# Designing a minibinder for a patatin-like phospholipase family protein from Burkholderiales

Target sequence: MSSPRLSRRAFTLACASAALAACTSTGTKPTTGAATPTNPTQPREKPIRVGVALGGGAARGFAHVGVLKALEARGIPVEFVAGTSAGSVVGALYASGMNALQINKLALTMDEASISDWATPFRSRGLLQGIALQNFINKTLNNRPIEKMAKPLGIVATDLKSGQPILFQRGNTGLAVRASCSVPSVFEPVRIGDREYVDGGLVSPVPASFARKMGADFVIAVDISSRPDGAATGNPIEMLLQTFTIMGQTIKTYELDKYADVVIRPNLAAMGGSDFNQRNAAILAGEEAVARIMPELQRKLAAARSATAAA

Starting binder: MSSIEVRLVEVDVDEDGRPRLRVYQVRTSDGKFVVNILYFRRDDGDLEILIFINNLETKQLRYYRKRLRR

Every structure and every effect on binding described here is computed by a model, not measured.

## Round 1: R69E

What does reversing a charge in the binder's tail do?

Prediction: With R69E, the modelled likelihood of binding is about the same. R69 lies near the target's R125, also positive. Glutamate removes that pairing but finds no lasting partner, suggesting the repulsion costs little. The starting design remains the current lead.

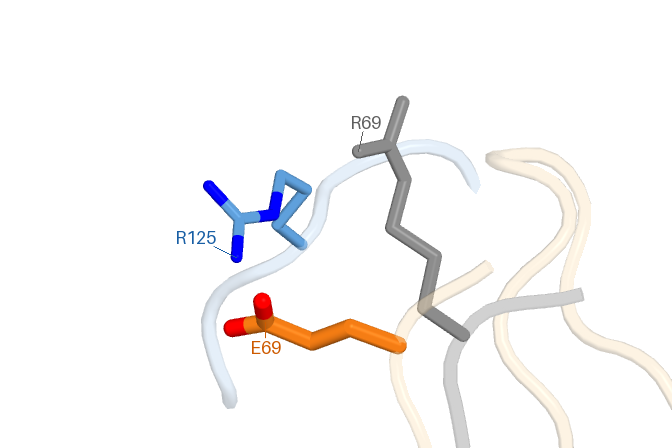
R69E beside target R125, with the old side chain gray, the new one orange and the target's residues blue. Each close-up shows one of several predicted models, with close polar atoms joined by dashes; the discussion ignores those that don't recur across predictions.

## Round 2: K59G

What happens when strand 5 loses a lysine side chain?

Prediction: K59G leaves the design about as likely to bind, by the model. K59 rests against target P165, hydrogen-bonds to S209 and forms a salt bridge with E255, whereas glycine only grazes the surface. These interactions appear dispensable, perhaps because water competes for them. The current lead stands.

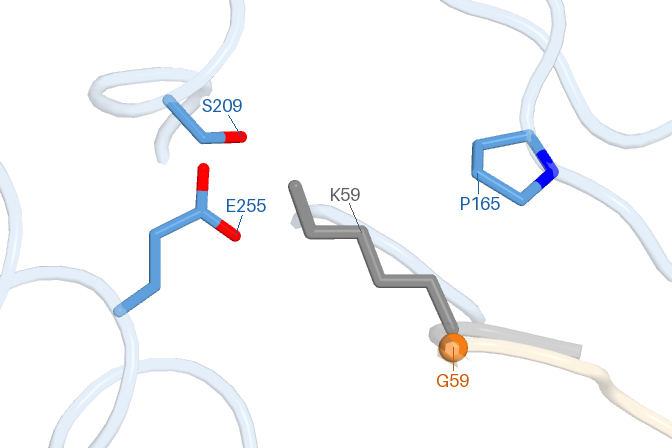
K59G with target P165, S209 and E255.

## Round 3: Q25M

How does methionine fare in place of glutamine on strand 2?

Prediction: The model finds the Q25M variant far less likely to bind. Q25 has no persistent target contact, yet with methionine the binder cannot be placed reliably. The contacts do not explain this, and the replacement is dropped.

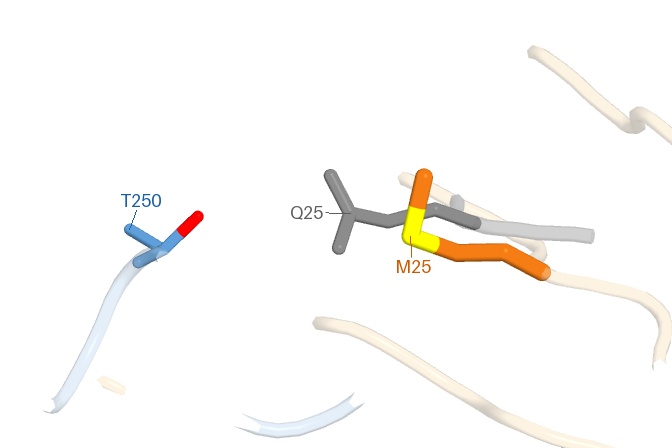
Q25M near target T250.

## Round 4: N36Q and F40Y

What follows from slightly enlarging two side chains on strand 3?

Prediction: Together, N36Q and F40Y make binding far less likely in the model. In the current lead, N36 lies against target M247 and F40 against L240; the variant has no dependable pose. A longer amide might crowd the helix, or a hydroxyl might suit the nonpolar patch poorly, but the effects cannot be separated. Neither replacement is kept.

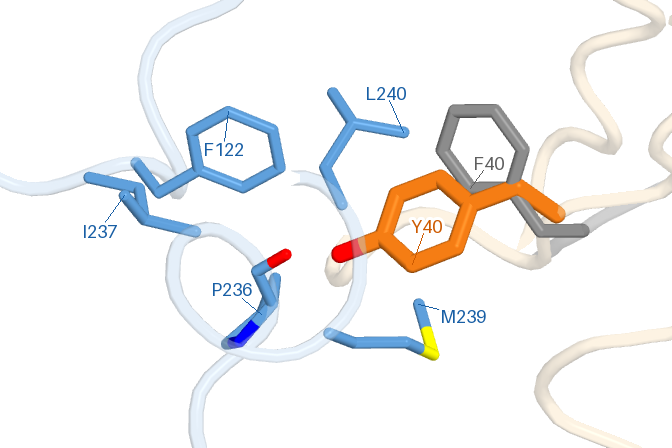
F40Y, laid onto the earlier design's pose, with target F122, P236, I237, M239 and L240.

## Round 5: E10Y

What if an acid on strand 1 becomes aromatic?

Prediction: E10Y is more likely to bind, by the model. Glutamate touches target I246, while tyrosine reaches Q242 as well. The ring probably helps by covering more of this helix. The variant becomes the current lead.

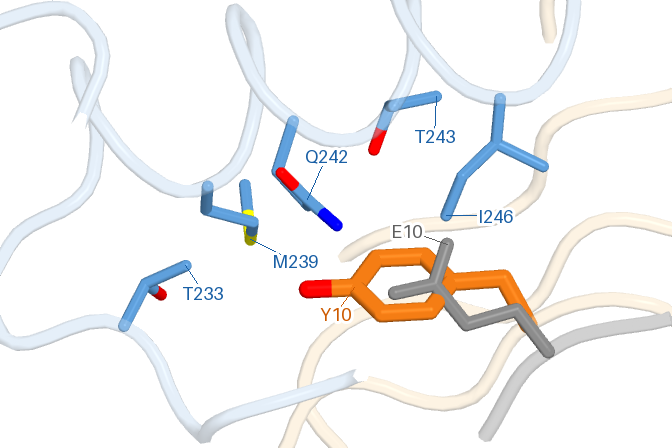
E10Y with target T233, M239, Q242, T243 and I246.

## Round 6: V23N and L61A

How does the design respond to a polar residue on strand 2 and a smaller one on strand 5?

Prediction: V23N with L61A makes little difference to the predicted chance of binding. N23 meets target T243 as valine does. A61 loses side-chain contact with G163 and V203 but retains L202 and the backbone hydrogen bond to G163, while binder Y63 picks up target V198. The preserved backbone pairing may explain the tolerance. The current lead is unchanged.

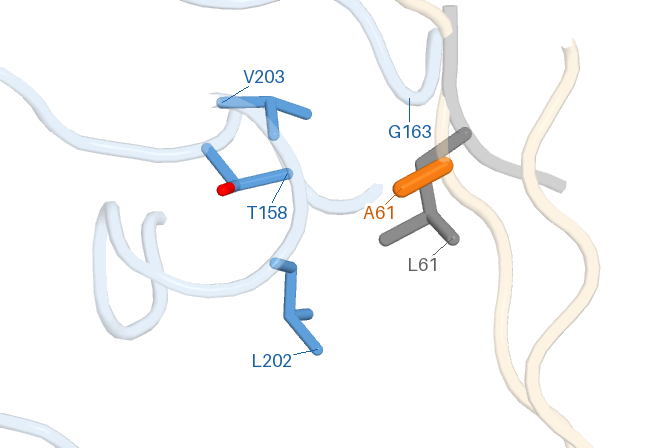
L61A with target T158, G163, L202 and V203.

## Round 7: L50H

What does histidine do in place of leucine on strand 4?

Prediction: By the model, L50H makes the design more likely to bind. Leucine only brushes target S185 and F244, whereas histidine hydrogen-bonds to S185. A polar ring plausibly suits the serine hydroxyl better than a hydrocarbon does. H50 joins Y10 in the current lead.

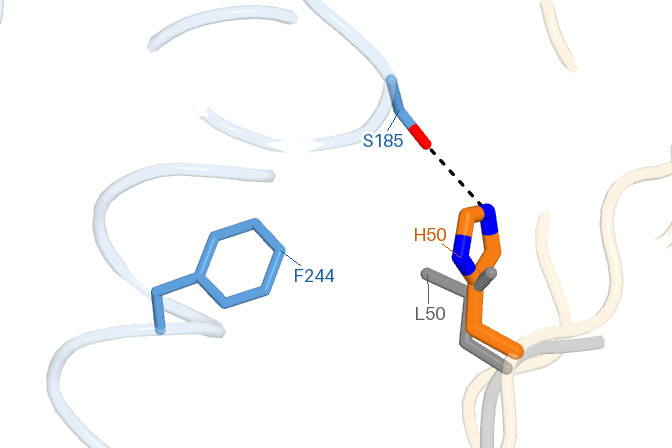
L50H with target S185 and F244.

## Round 8: R20H

How does exchanging arginine for histidine on strand 2 turn out?

Prediction: The R20H variant is less likely to bind, according to the model. Both residues touch target M239, but binder F40 loses its own contact with that methionine. The shorter, stiffer histidine may fit this shared patch less well. R20 stays.

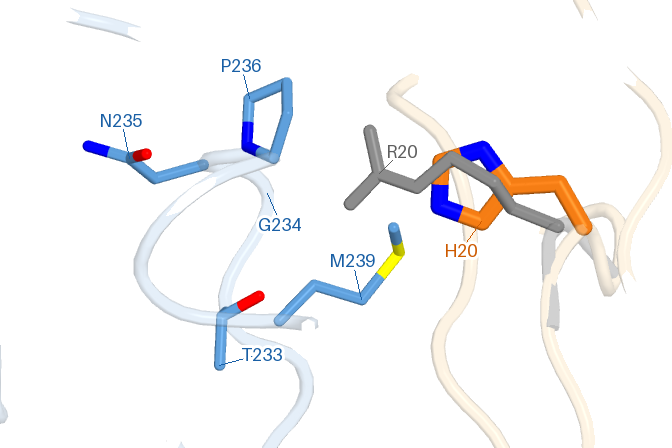
R20H with target T233, G234, N235, P236 and M239.

## Round 9: N36R

What comes of putting a long, charged side chain on strand 3?

Prediction: Binding becomes far less likely with N36R, by the model. Arginine still meets target M247, but the binder shifts. Its Y10 leaves Q242, T243 and I246 for M239, and its L38 and F40 gain contacts with L240 and F122, respectively. Position 36 seems to have little room for length or charge, which would also fit round 4. The current lead keeps N36.

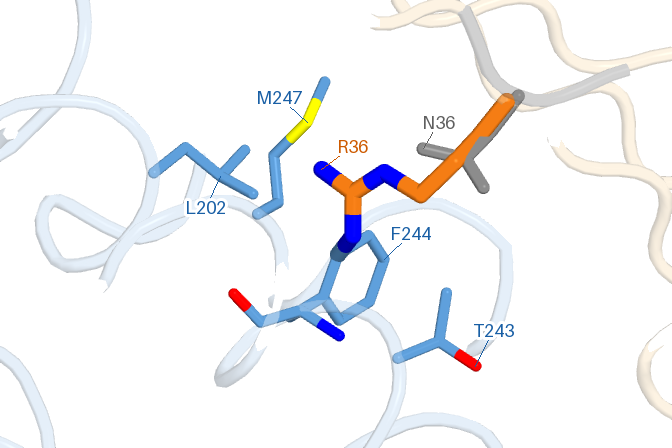
N36R, with the old binder laid onto the new pose, beside target L202, T243, F244 and M247.

## Round 10: D43S

What is the effect of removing a negative charge from the loop after strand 3?

Prediction: D43S is about as likely to bind as the current lead, by the model. Aspartate here skims target F122 and P236, and serine skims S124, so neither seems to contribute much. Elsewhere, binder L38 gains target F244 and binder K59 bridges to E255, without evident benefit. D43 is retained.

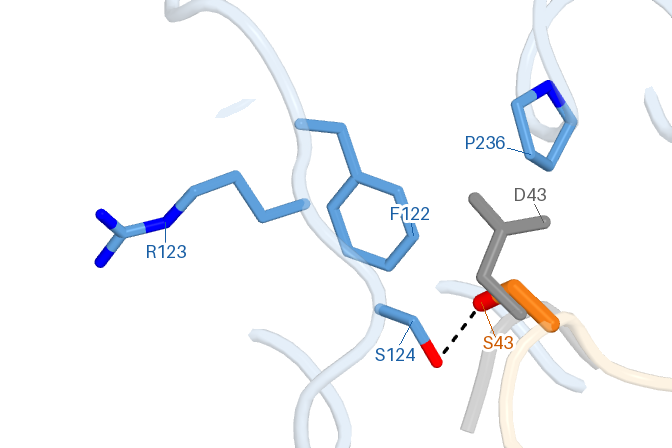
D43S with target F122, R123, S124 and P236.

## Round 11: D12F and R27H

What happens when rings replace charged side chains on strands 1 and 2?

Prediction: The model rates the design with D12F and R27H more likely to bind. F12 keeps aspartate's contact with target M239 and adds G234, while H27 lies against T250 as arginine does. Binder F40 loses M239, so that loss alone may not explain round 8. Phenylalanine is a natural partner for methionine, but neither replacement can take sole credit. Both enter the current lead.

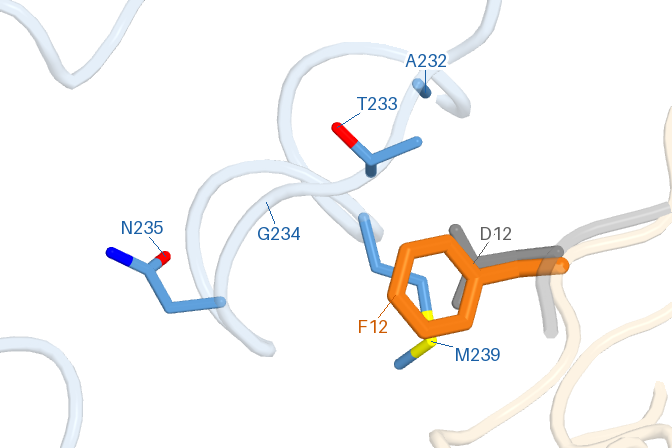
D12F with target A232, T233, G234, N235 and M239.

## Round 12: R41K and D46G

What do a lysine on strand 3 and a glycine on strand 4 bring?

Prediction: R41K with D46G lowers the modelled likelihood of binding. Neither position holds a target contact before or after, yet binder R20, V23 and F40 lose target M239, T243 and L240, respectively. Binder L21 gains T243 and F40 regains M239. The effect is presumably indirect, perhaps through a loosened hairpin. Both replacements are discarded.

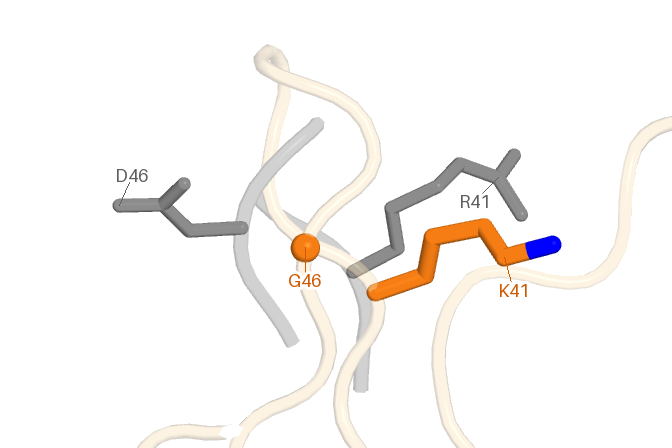
D46G and R41K, with the old binder laid onto the new pose and no target residue close enough to draw.

## Round 13: L61N

How does an amide perform in place of leucine on strand 5?

Prediction: L61N leaves the design less likely to bind, by the model. Asparagine forms hydrogen bonds with target G163 and Q164, but gives up leucine's backbone pairing with G163 and its packing against L202 and V203. Binder Q60 also loses its hydrogen bond to target S162, among other rearrangements. Since alanine keeps the pairing in round 6, polarity and disturbed strand alignment look more damaging than reduced size. L61 remains.

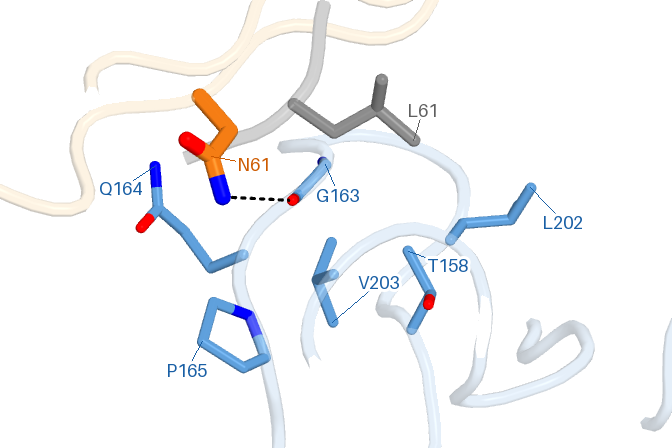
L61N with target T158, G163, Q164, P165, L202 and V203.

## Round 14: R65L

What if an arginine farther along strand 5 becomes leucine?

Prediction: The model sees essentially no change in the chance of binding with R65L. Arginine leans against target L160, while the shorter leucine has no lasting contact, so this interaction appears minor. The current lead carries on with R65.

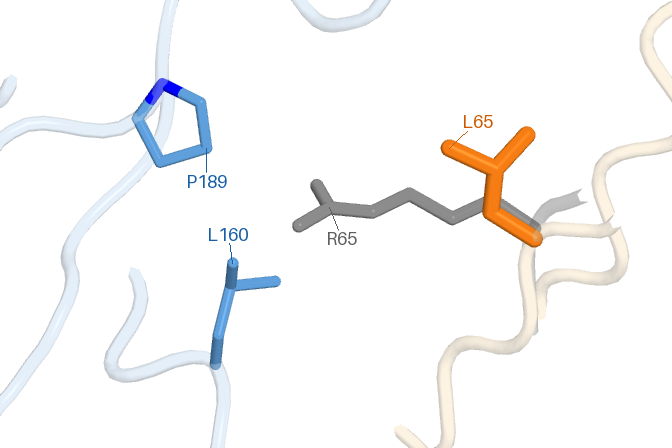
R65L with target L160 and P189.

## Round 15: Y10E

What does restoring the original glutamate on strand 1 do now?

Prediction: With Y10E, the design is more likely to bind, by the model. Tyrosine covers target A232, Q242, T243 and I246; glutamate keeps I246 and forms a salt bridge with R227. Binder F12 gains Q242, L21 gains L240 and F40 gains P236, although H50 loses its hydrogen bond to S185. The contrast with round 5 may reflect context: with F12 now covering nearby surface, position 10 can serve better as a charge partner. This variant becomes the current lead.

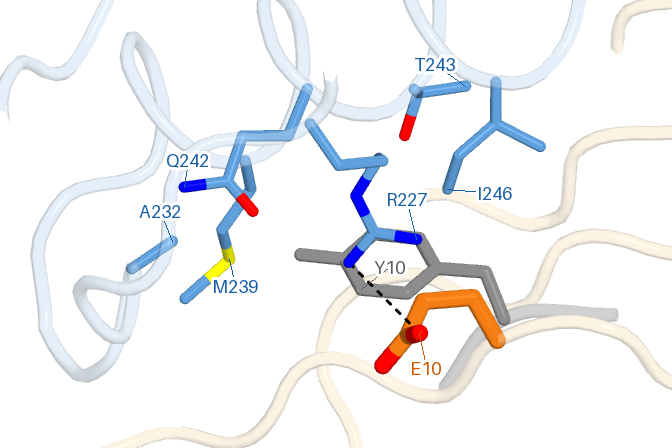
Y10E with target R227, A232, M239, Q242, T243 and I246.

## The final design

The best design overall carries D12F, R27H and L50H, with position 10 back at glutamate. By the model, it is far more likely to bind than the start, and its interface is predicted with confidence.

Final binder: MSSIEVRLVEVFVDEDGRPRLRVYQVHTSDGKFVVNILYFRRDDGDLEIHIFINNLETKQLRYYRKRLRR

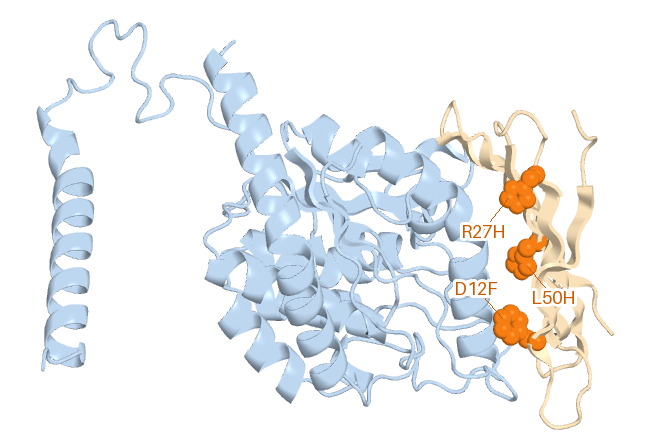
The final complex, with the target pale blue, the binder pale orange and side chains that differ from the start as orange spheres.

## What this target wants

The predictions favor a sheet laid across the target's helical surface from M239 to I251. Binder F12, L21, V23, L38, F40 and F52 supply largely nonpolar cover, with R20 beside target M239 and a compact N36 against M247. Along the sheet's edge, they favor a nonpolar residue at binder position 61 that preserves backbone pairing with target G163.

Polar groups suit specific partners: binder R42 and E48 at target S185, N54 at the backbone of L202 and, once F12 and H27 are present, E10 at R227. Histidine is favored over leucine at position 50, though its hydrogen bond does not persist. The binder's charges at 43, 59, 65 and 69 appear to matter little.

The model disfavors Q25M, N36R, R20H and L61N, along with the pairs N36Q/F40Y and R41K/D46G. Even positions without steady target contacts deserve care.